The starting design was a helical minibinder of 74 residues, set against a DUF402 domain-containing protein from Chloroflexota. Its first two helices lay on a target helix, with the second also reaching a neighbouring strand.

Target: MNGDLPQITIHLSRLGKPERSYTEGLVDDDGIRLKTFSIVPEAVSLRMSERFQGQGRISQHHRIYSVCKYHFYGEFFSIVEYRDETNKVLGYYCDIVTPLQRNGGEYLLTDLILDLWITPDHRYLELDRDEFTSAIAEGLISAELQTQASRTMERIKSEIAKRIFPGGYLGKNTWGGGGGFFSGSDIFALRGNHTTSVK

Starting binder: DERKAEIRRALFAVVERLGDVDDYDLFVLYGIAAELVADPDSGVDPAALRRDPEKLRDFVRLIREFREEEERAR

Computed backbone of the complex, before any changes:
């Protein structure tokens, strides 16, 4: 069963806040994208689903069963895919983060605060803009990272409008460089490849 | 089986008693609780957590303290 996946630790650094750590089931790491999977325990799922329902993110009949996460070595975002027990996609959470770094079985990301909830019908809700503005005012995020986070958010919104994001990033394989052979996400590679900047 | 059902009921009671926590905190505290409740050597009786409000309150305080200690150690 999927409960037999190797476990890895992801360390999420947060600006001006304590680090968070997640233990997740490793599905695949091809050096371009890390894919993980977790089944949400029933008692947690009930609470999480009620919160998402109260926020209008999922329908009253929906129940979260699993989360599949996609972290990228060459992108300034991660994607979290929520599914019910029938494997139906309920929605996506997109977090603006620094590109993934790996040290053995441990991984590091830094949360850049901006995020989106994305529905299966290609609508989105931005969740934390006020917090981002406050972090800038408090000097918690460098000008370089402010620019990168903002540009990434605008790119993602444009790609949602074109129905490219997030689906174009969720394919089976991505290639290991900027100019070589491409997988089902090749259209994203044509937009200014970031893979060389993180290596 | 009946032990798994009792553990499940105890963990629902724990999650309800945790109150208003965000999803990350819920995941972390649930994980600590599940490990202790499922471990027969922990001294935790799942049935007591469901039936005895004082024991449930003490247990929730304990798992919050464990979590706080882990966060200070980082």

Every structure and binding outcome here came from computation, not measurement.

On binder helix 1, R8 paired with target E42, F12 covered target E42, A43 and L46, and V15 rested against target A43 and R47. The backbones of V15 and G19 hydrogen-bonded to that arginine. On helix 2, D23 paired with target R51, L26 and Y30 met target V44, and Y24 lay against target R20 and Y22. From a loop, D22 formed a salt bridge with target R20. Below, residues belong to the binder unless assigned to the target.

With Y24->F + E71->R + R74->Y, the first step, the binder was predicted to bind far less avidly. Y24 and R74 had hydrogen-bonded to the target backbone at S21 and E19, respectively, while E71 had no regular partner. Removing the tyrosine hydroxyl and the arginine may have loosened both attachments, but the variant could not be placed reliably.

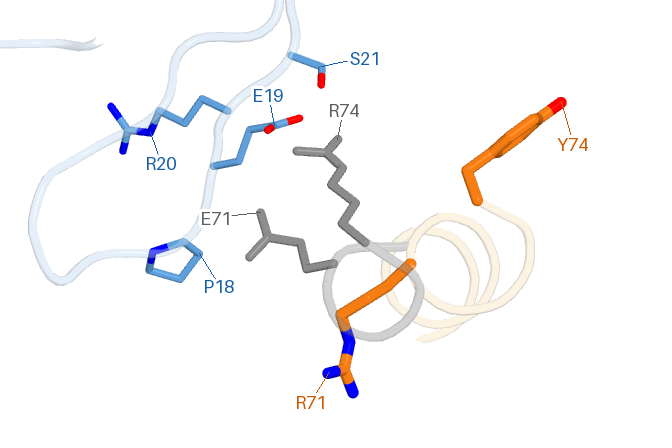
R74->Y and E71->R are overlaid on the earlier pose, with old side chains gray, new ones orange, and target residues including E19, R20 and S21 blue. Each close-up shows one of several predicted models, with close polar atoms joined by dashes; only those that persist from model to model count as bonds in the text.

The F12->S + Y24->F + E71->F variant came next, and its computed binding was much weaker than that of the current lead, still the starting design. No dependable pose emerged. Serine offers little to replace a ring lying over target A43 and L46, and the hydroxyl at position 24 was again missing, so either loss could have mattered.

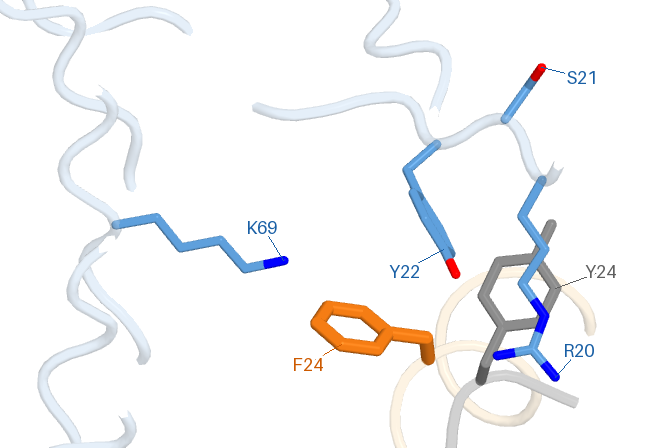
Y24->F is shown beside target R20, S21, Y22 and K69.

Under E16->R + Y24->N + Y30->H, predicted affinity went up. N24 kept the contact with target Y22, and its small amide hydrogen-bonded to target K69. H30 sat on target P41 and V44 as tyrosine had, while position 16 still lacked a steady partner.

The binder also shifted. D22 lost its salt bridge, but helix 4 engaged: R67 bonded to the backbone of target S21, E68 paired with target R20, and E71 lay against it. A smaller residue at 24 may have let this helix approach, although no edit was tested alone. All three were carried forward.

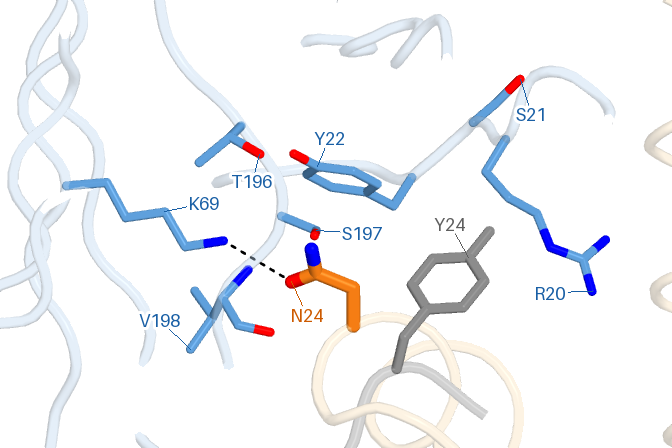
Y24->N is shown with target R20, Y22, K69 and V198.

The modelled outcome of G19->Q + V21->Q + D23->W was a large loss of binding. G19 had offered its backbone to target R47, which V21 only grazed, and D23 had touched target M48 while pairing with target R51. The variant found no convincing position. Tryptophan removed a complementary charge, and replacing glycine may have strained the loop.

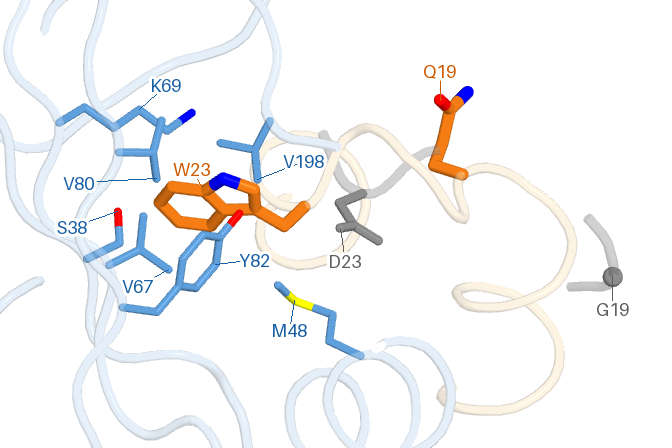
D23->W and G19->Q are overlaid on the earlier pose near target M48, K69 and Y82.

With F12->N + N24->Y + H30->Y, the binder was expected to hold the target much less tightly. The restored tyrosines recovered their original contacts and the pose shifted, with D22 replacing D25 as the partner of target R20. The bond to target K69 disappeared, and F27 left target P41. Polar N12 reached only target A43, suggesting that poorer coverage of the target helix added to the cost.

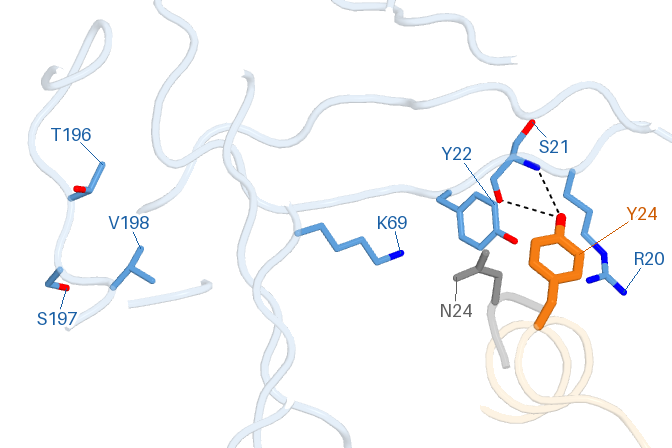
N24->Y appears among target R20, S21, Y22 and K69.

For the D23->N + F27->L + H30->I variant, predicted binding was far weaker than that of the current lead. F27 had spread across target V40, P41, V44 and M48, sharing part of that patch with H30. The new arrangement was uncertain, but two branched aliphatic side chains may have fitted poorly where the rings had been, and neutral asparagine could not preserve the salt bridge to target R51.

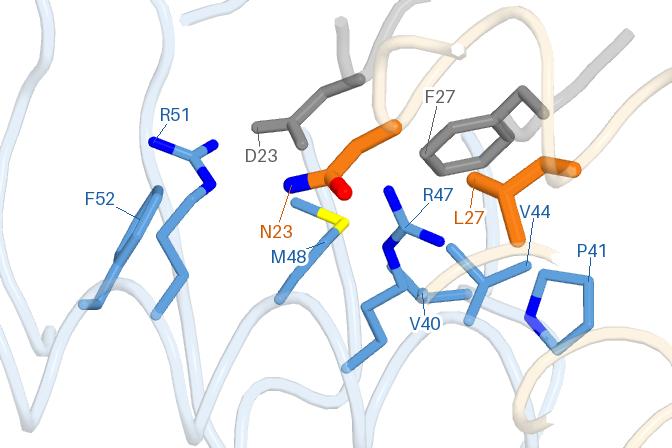
F27->L and D23->N are laid onto the earlier pose beside target V40, P41, V44, M48 and R51.

Under F12->I + D25->E + E71->Q, computed affinity rose. I12 still covered target A43 and L46 but no longer touched target E42. E25 kept the salt bridge to target R20, and Q71 stayed against that arginine, retaining the bond to the backbone of target S21 while losing a second bond to that serine. These contacts did not clearly explain the gain, though glutamate's extra reach may have eased its pairing. This variant became the current lead.

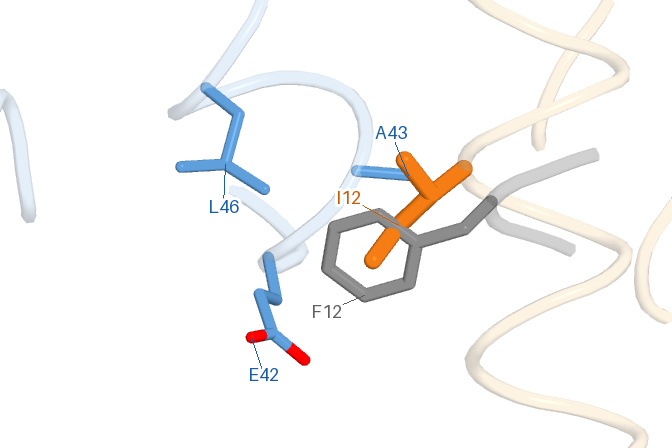
F12->I is shown against target E42, A43 and L46.

The predicted outcome of R8->I + V28->I + E68->H was a steep fall in binding. R8 and E68 had formed salt bridges on different sides of the interface, with target E42 and R20, and V28 had touched target Y22. No reliable complex was obtained. Losing two charge pairs was a plausible cause, as was added bulk beside the tyrosine.

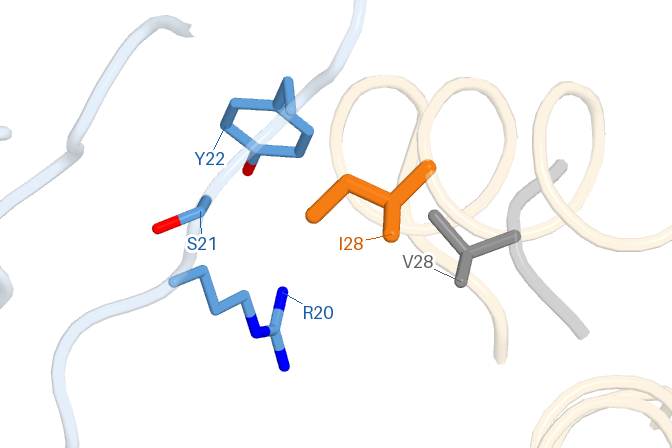
V28->I is drawn with target R20, S21 and Y22.

With D22->N + N24->D + E25->F, the binder was modelled as binding far less avidly. D22 no longer had a steady contact, but N24 had bonded to target K69 and E25 had paired with target R20. Aspartate might seem a natural partner for lysine, yet a charge is costlier than an amide to withdraw from water. That cost or the missing acid at 25 could have been responsible; the pose was too uncertain to tell.

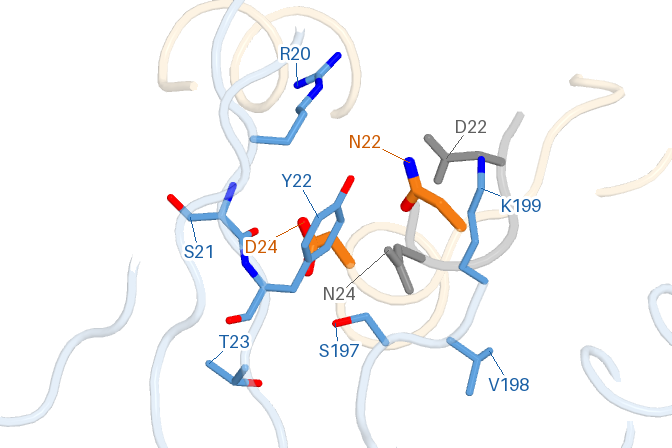
N24->D and D22->N are superimposed on the earlier pose near target R20, Y22, V198 and K199.

The next step assessed V15->Y + H30->W + Q71->E, whose computed binding fell well below that of the current lead. V15 and H30 had fitted against target A43, R47, P41 and V44, around the start of the target helix. The variant had no settled placement, perhaps because the larger rings crowded this surface. Glutamate at 71 had been accommodated earlier, making it a less likely main cause.

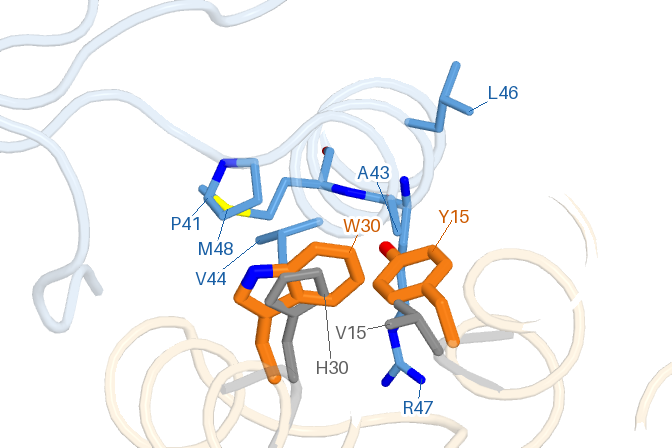
V15->Y and H30->W are overlaid on the earlier pose with target P41, A43, V44 and R47.

Under D23->E + R67->S + E68->I, predicted affinity dropped sharply. R67 had sat close to the like charge of target R20, but it had also bonded to the backbone of target S21. Any relief from removing it was apparently outweighed by losing that bond, losing the E68 salt bridge, or lengthening the acid facing target R51. No trustworthy pose was available to separate these possibilities.

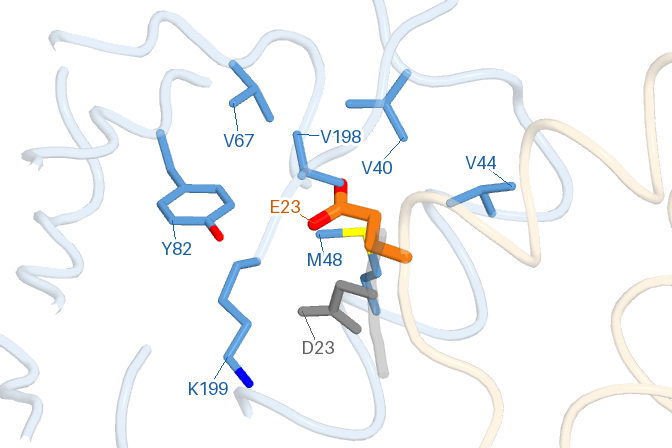
D23->E is laid onto the earlier pose among target V44, M48, Y82 and K199.

The computed result of E25->I + F27->Y + R67->F was a major loss of binding. E25 and R67 had made polar contacts with target R20 and S21 that hydrophobic side chains could not reproduce. Tyrosine also brought a hydroxyl to a position facing nonpolar target V40, P41 and V44. Either mismatch might explain why the variant did not dock consistently.

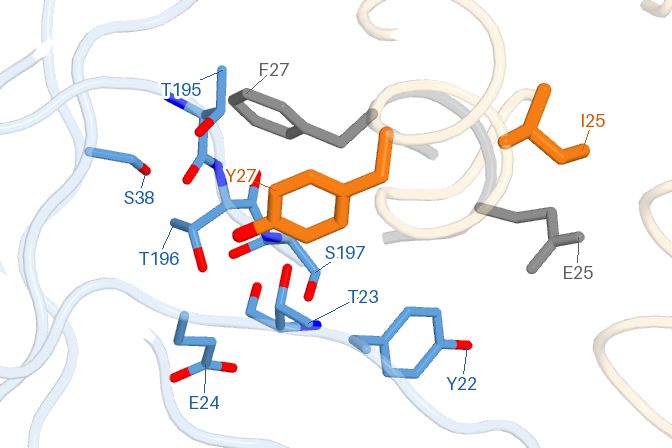
F27->Y and E25->I are superimposed on the earlier pose near target Y22, T23, E24 and S38.

With L26->E + H30->F + R74->Y, the binder was expected to bind much more weakly. L26 had rested on target V44 and R47, H30 on target P41 and V44, and R74 had by then formed hydrogen bonds to target H11 and S21. The new pose was unresolved. Despite the nearby arginine, position 26 probably served as a hydrophobic contact, for which glutamate is poorly suited.

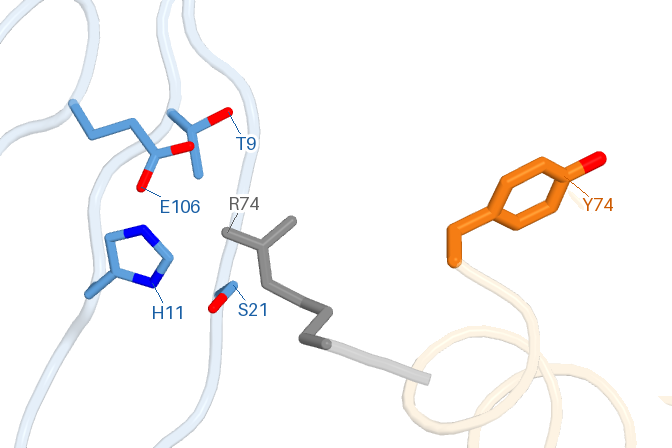
R74->Y is overlaid on the earlier pose beside target T9, H11, S21 and E106.

For N24->D + E25->V + V28->Y, modelled binding was far weaker than that of the current lead. N24 and V28 had both touched target Y22, and the edits put a charge and a bulky ring at those positions while removing the acid paired with target R20. No clear binding mode remained. Because both steps with D24 also removed E25, aspartate's own effect stayed unknown.

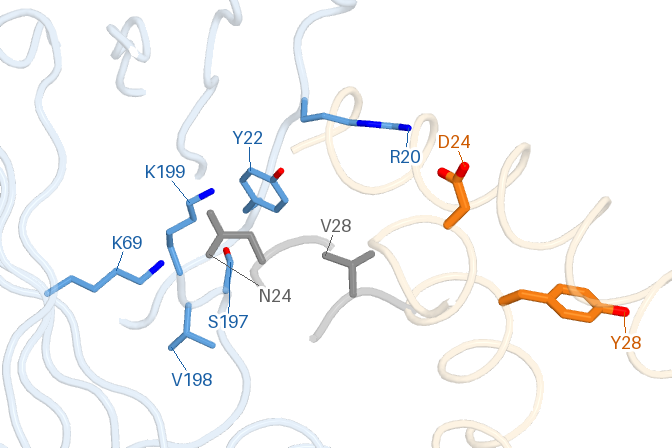
N24->D and V28->Y are laid onto the earlier pose with target R20, Y22 and K69.

Under L11->F + E25->D + L26->M, predicted affinity went down steeply. Position 11 still only brushed target A43, D25 still paired with target R20, and M26 met target V44 and R47 as leucine had. The contacts did not account for so large a loss, although it agreed with the earlier hint that glutamate suited position 25 better than aspartate.

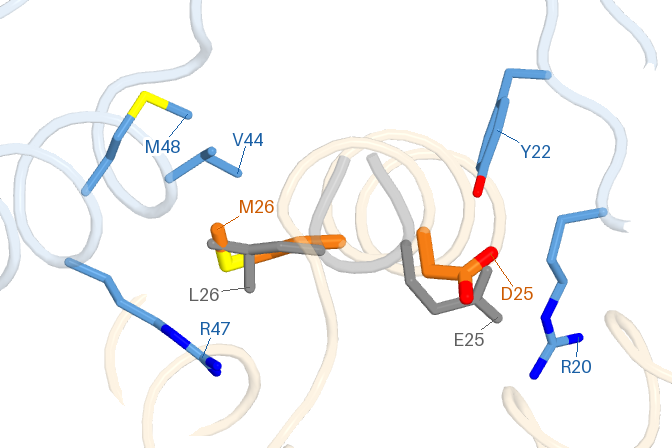
L26->M and E25->D are shown with target R20, V44 and R47.

The predicted outcome of A13->V + F27->M + V28->A was a gain in binding. M27 covered target V40, P41 and V44 as phenylalanine had, and its flexible chain may have followed that surface more closely. A28 gave up the contact with target Y22, R74 ceased resting against target S21, and position 13 had no steady contact before or after. Relief of crowding was possible, but the contacts did not establish it. All three edits were kept.

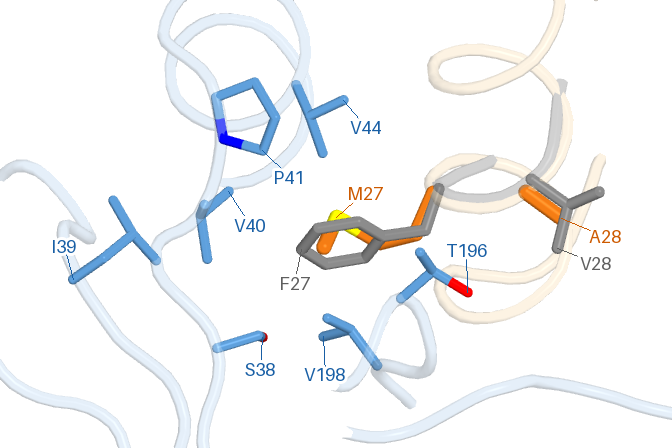
F27->M and V28->A appear beside target V40, P41, V44 and V198.

With V15->A + L18->M + L26->I, the binder was computed to bind far less avidly. V15 and L26 had both pressed on target V44 and R47, while L18 only skimmed the arginine. The variant lacked a credible pose. Shortening one side chain and moving the branch point of another may have spoiled a close fit, even though both stayed hydrophobic.

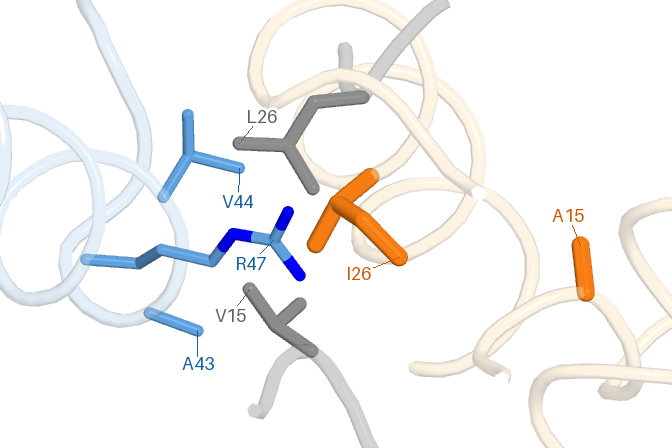
V15->A and L26->I are overlaid on the earlier pose against target A43, V44 and R47.

The best design therefore carried F12->I + A13->V + E16->R + Y24->N + D25->E + F27->M + V28->A + Y30->H + E71->Q and was predicted to bind far better than the start. In its confidently modelled interface, R16, initially without a partner, formed a salt bridge with target E50.

Final binder: DERKAEIRRALIVVVRRLGDVDDNELMALHGIAAELVADPDSGVDPAALRRDPEKLRDFVRLIREFREEEQRAR

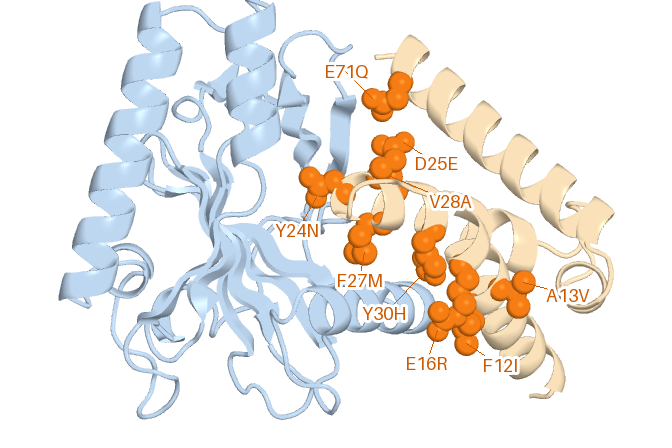
The whole final complex is shown with the target pale blue, the binder pale orange, and side chains that differ from the start as orange spheres.

Since edits always came in groups, the preferences at single positions remained inferences. On and just before the target helix, the predictions favored closely fitted side chains of moderate size: I12 over target A43 and L46, V15 and L26 against target V44 and R47, and M27 and H30 over target P41 and V44. Around that patch they favored complementary charges, with R8 and R16 facing target E42 and E50, D23 facing target R51, and E25 and E68 sharing target R20. Hydrogen bonds completed the interface, from the amide of N24 to target K69, from R67 and Q71 to the backbone of target S21, and from the backbones of V15 and G19 to target R47.

The predictions disfavored variants that removed the acids at 23, 25 or 68, made position 12 or 26 polar, enlarged position 15 or 28, or replaced N24 or H30. Even conservative sets of edits involving L26 fared poorly, suggesting that shape mattered here as well as hydrophobicity.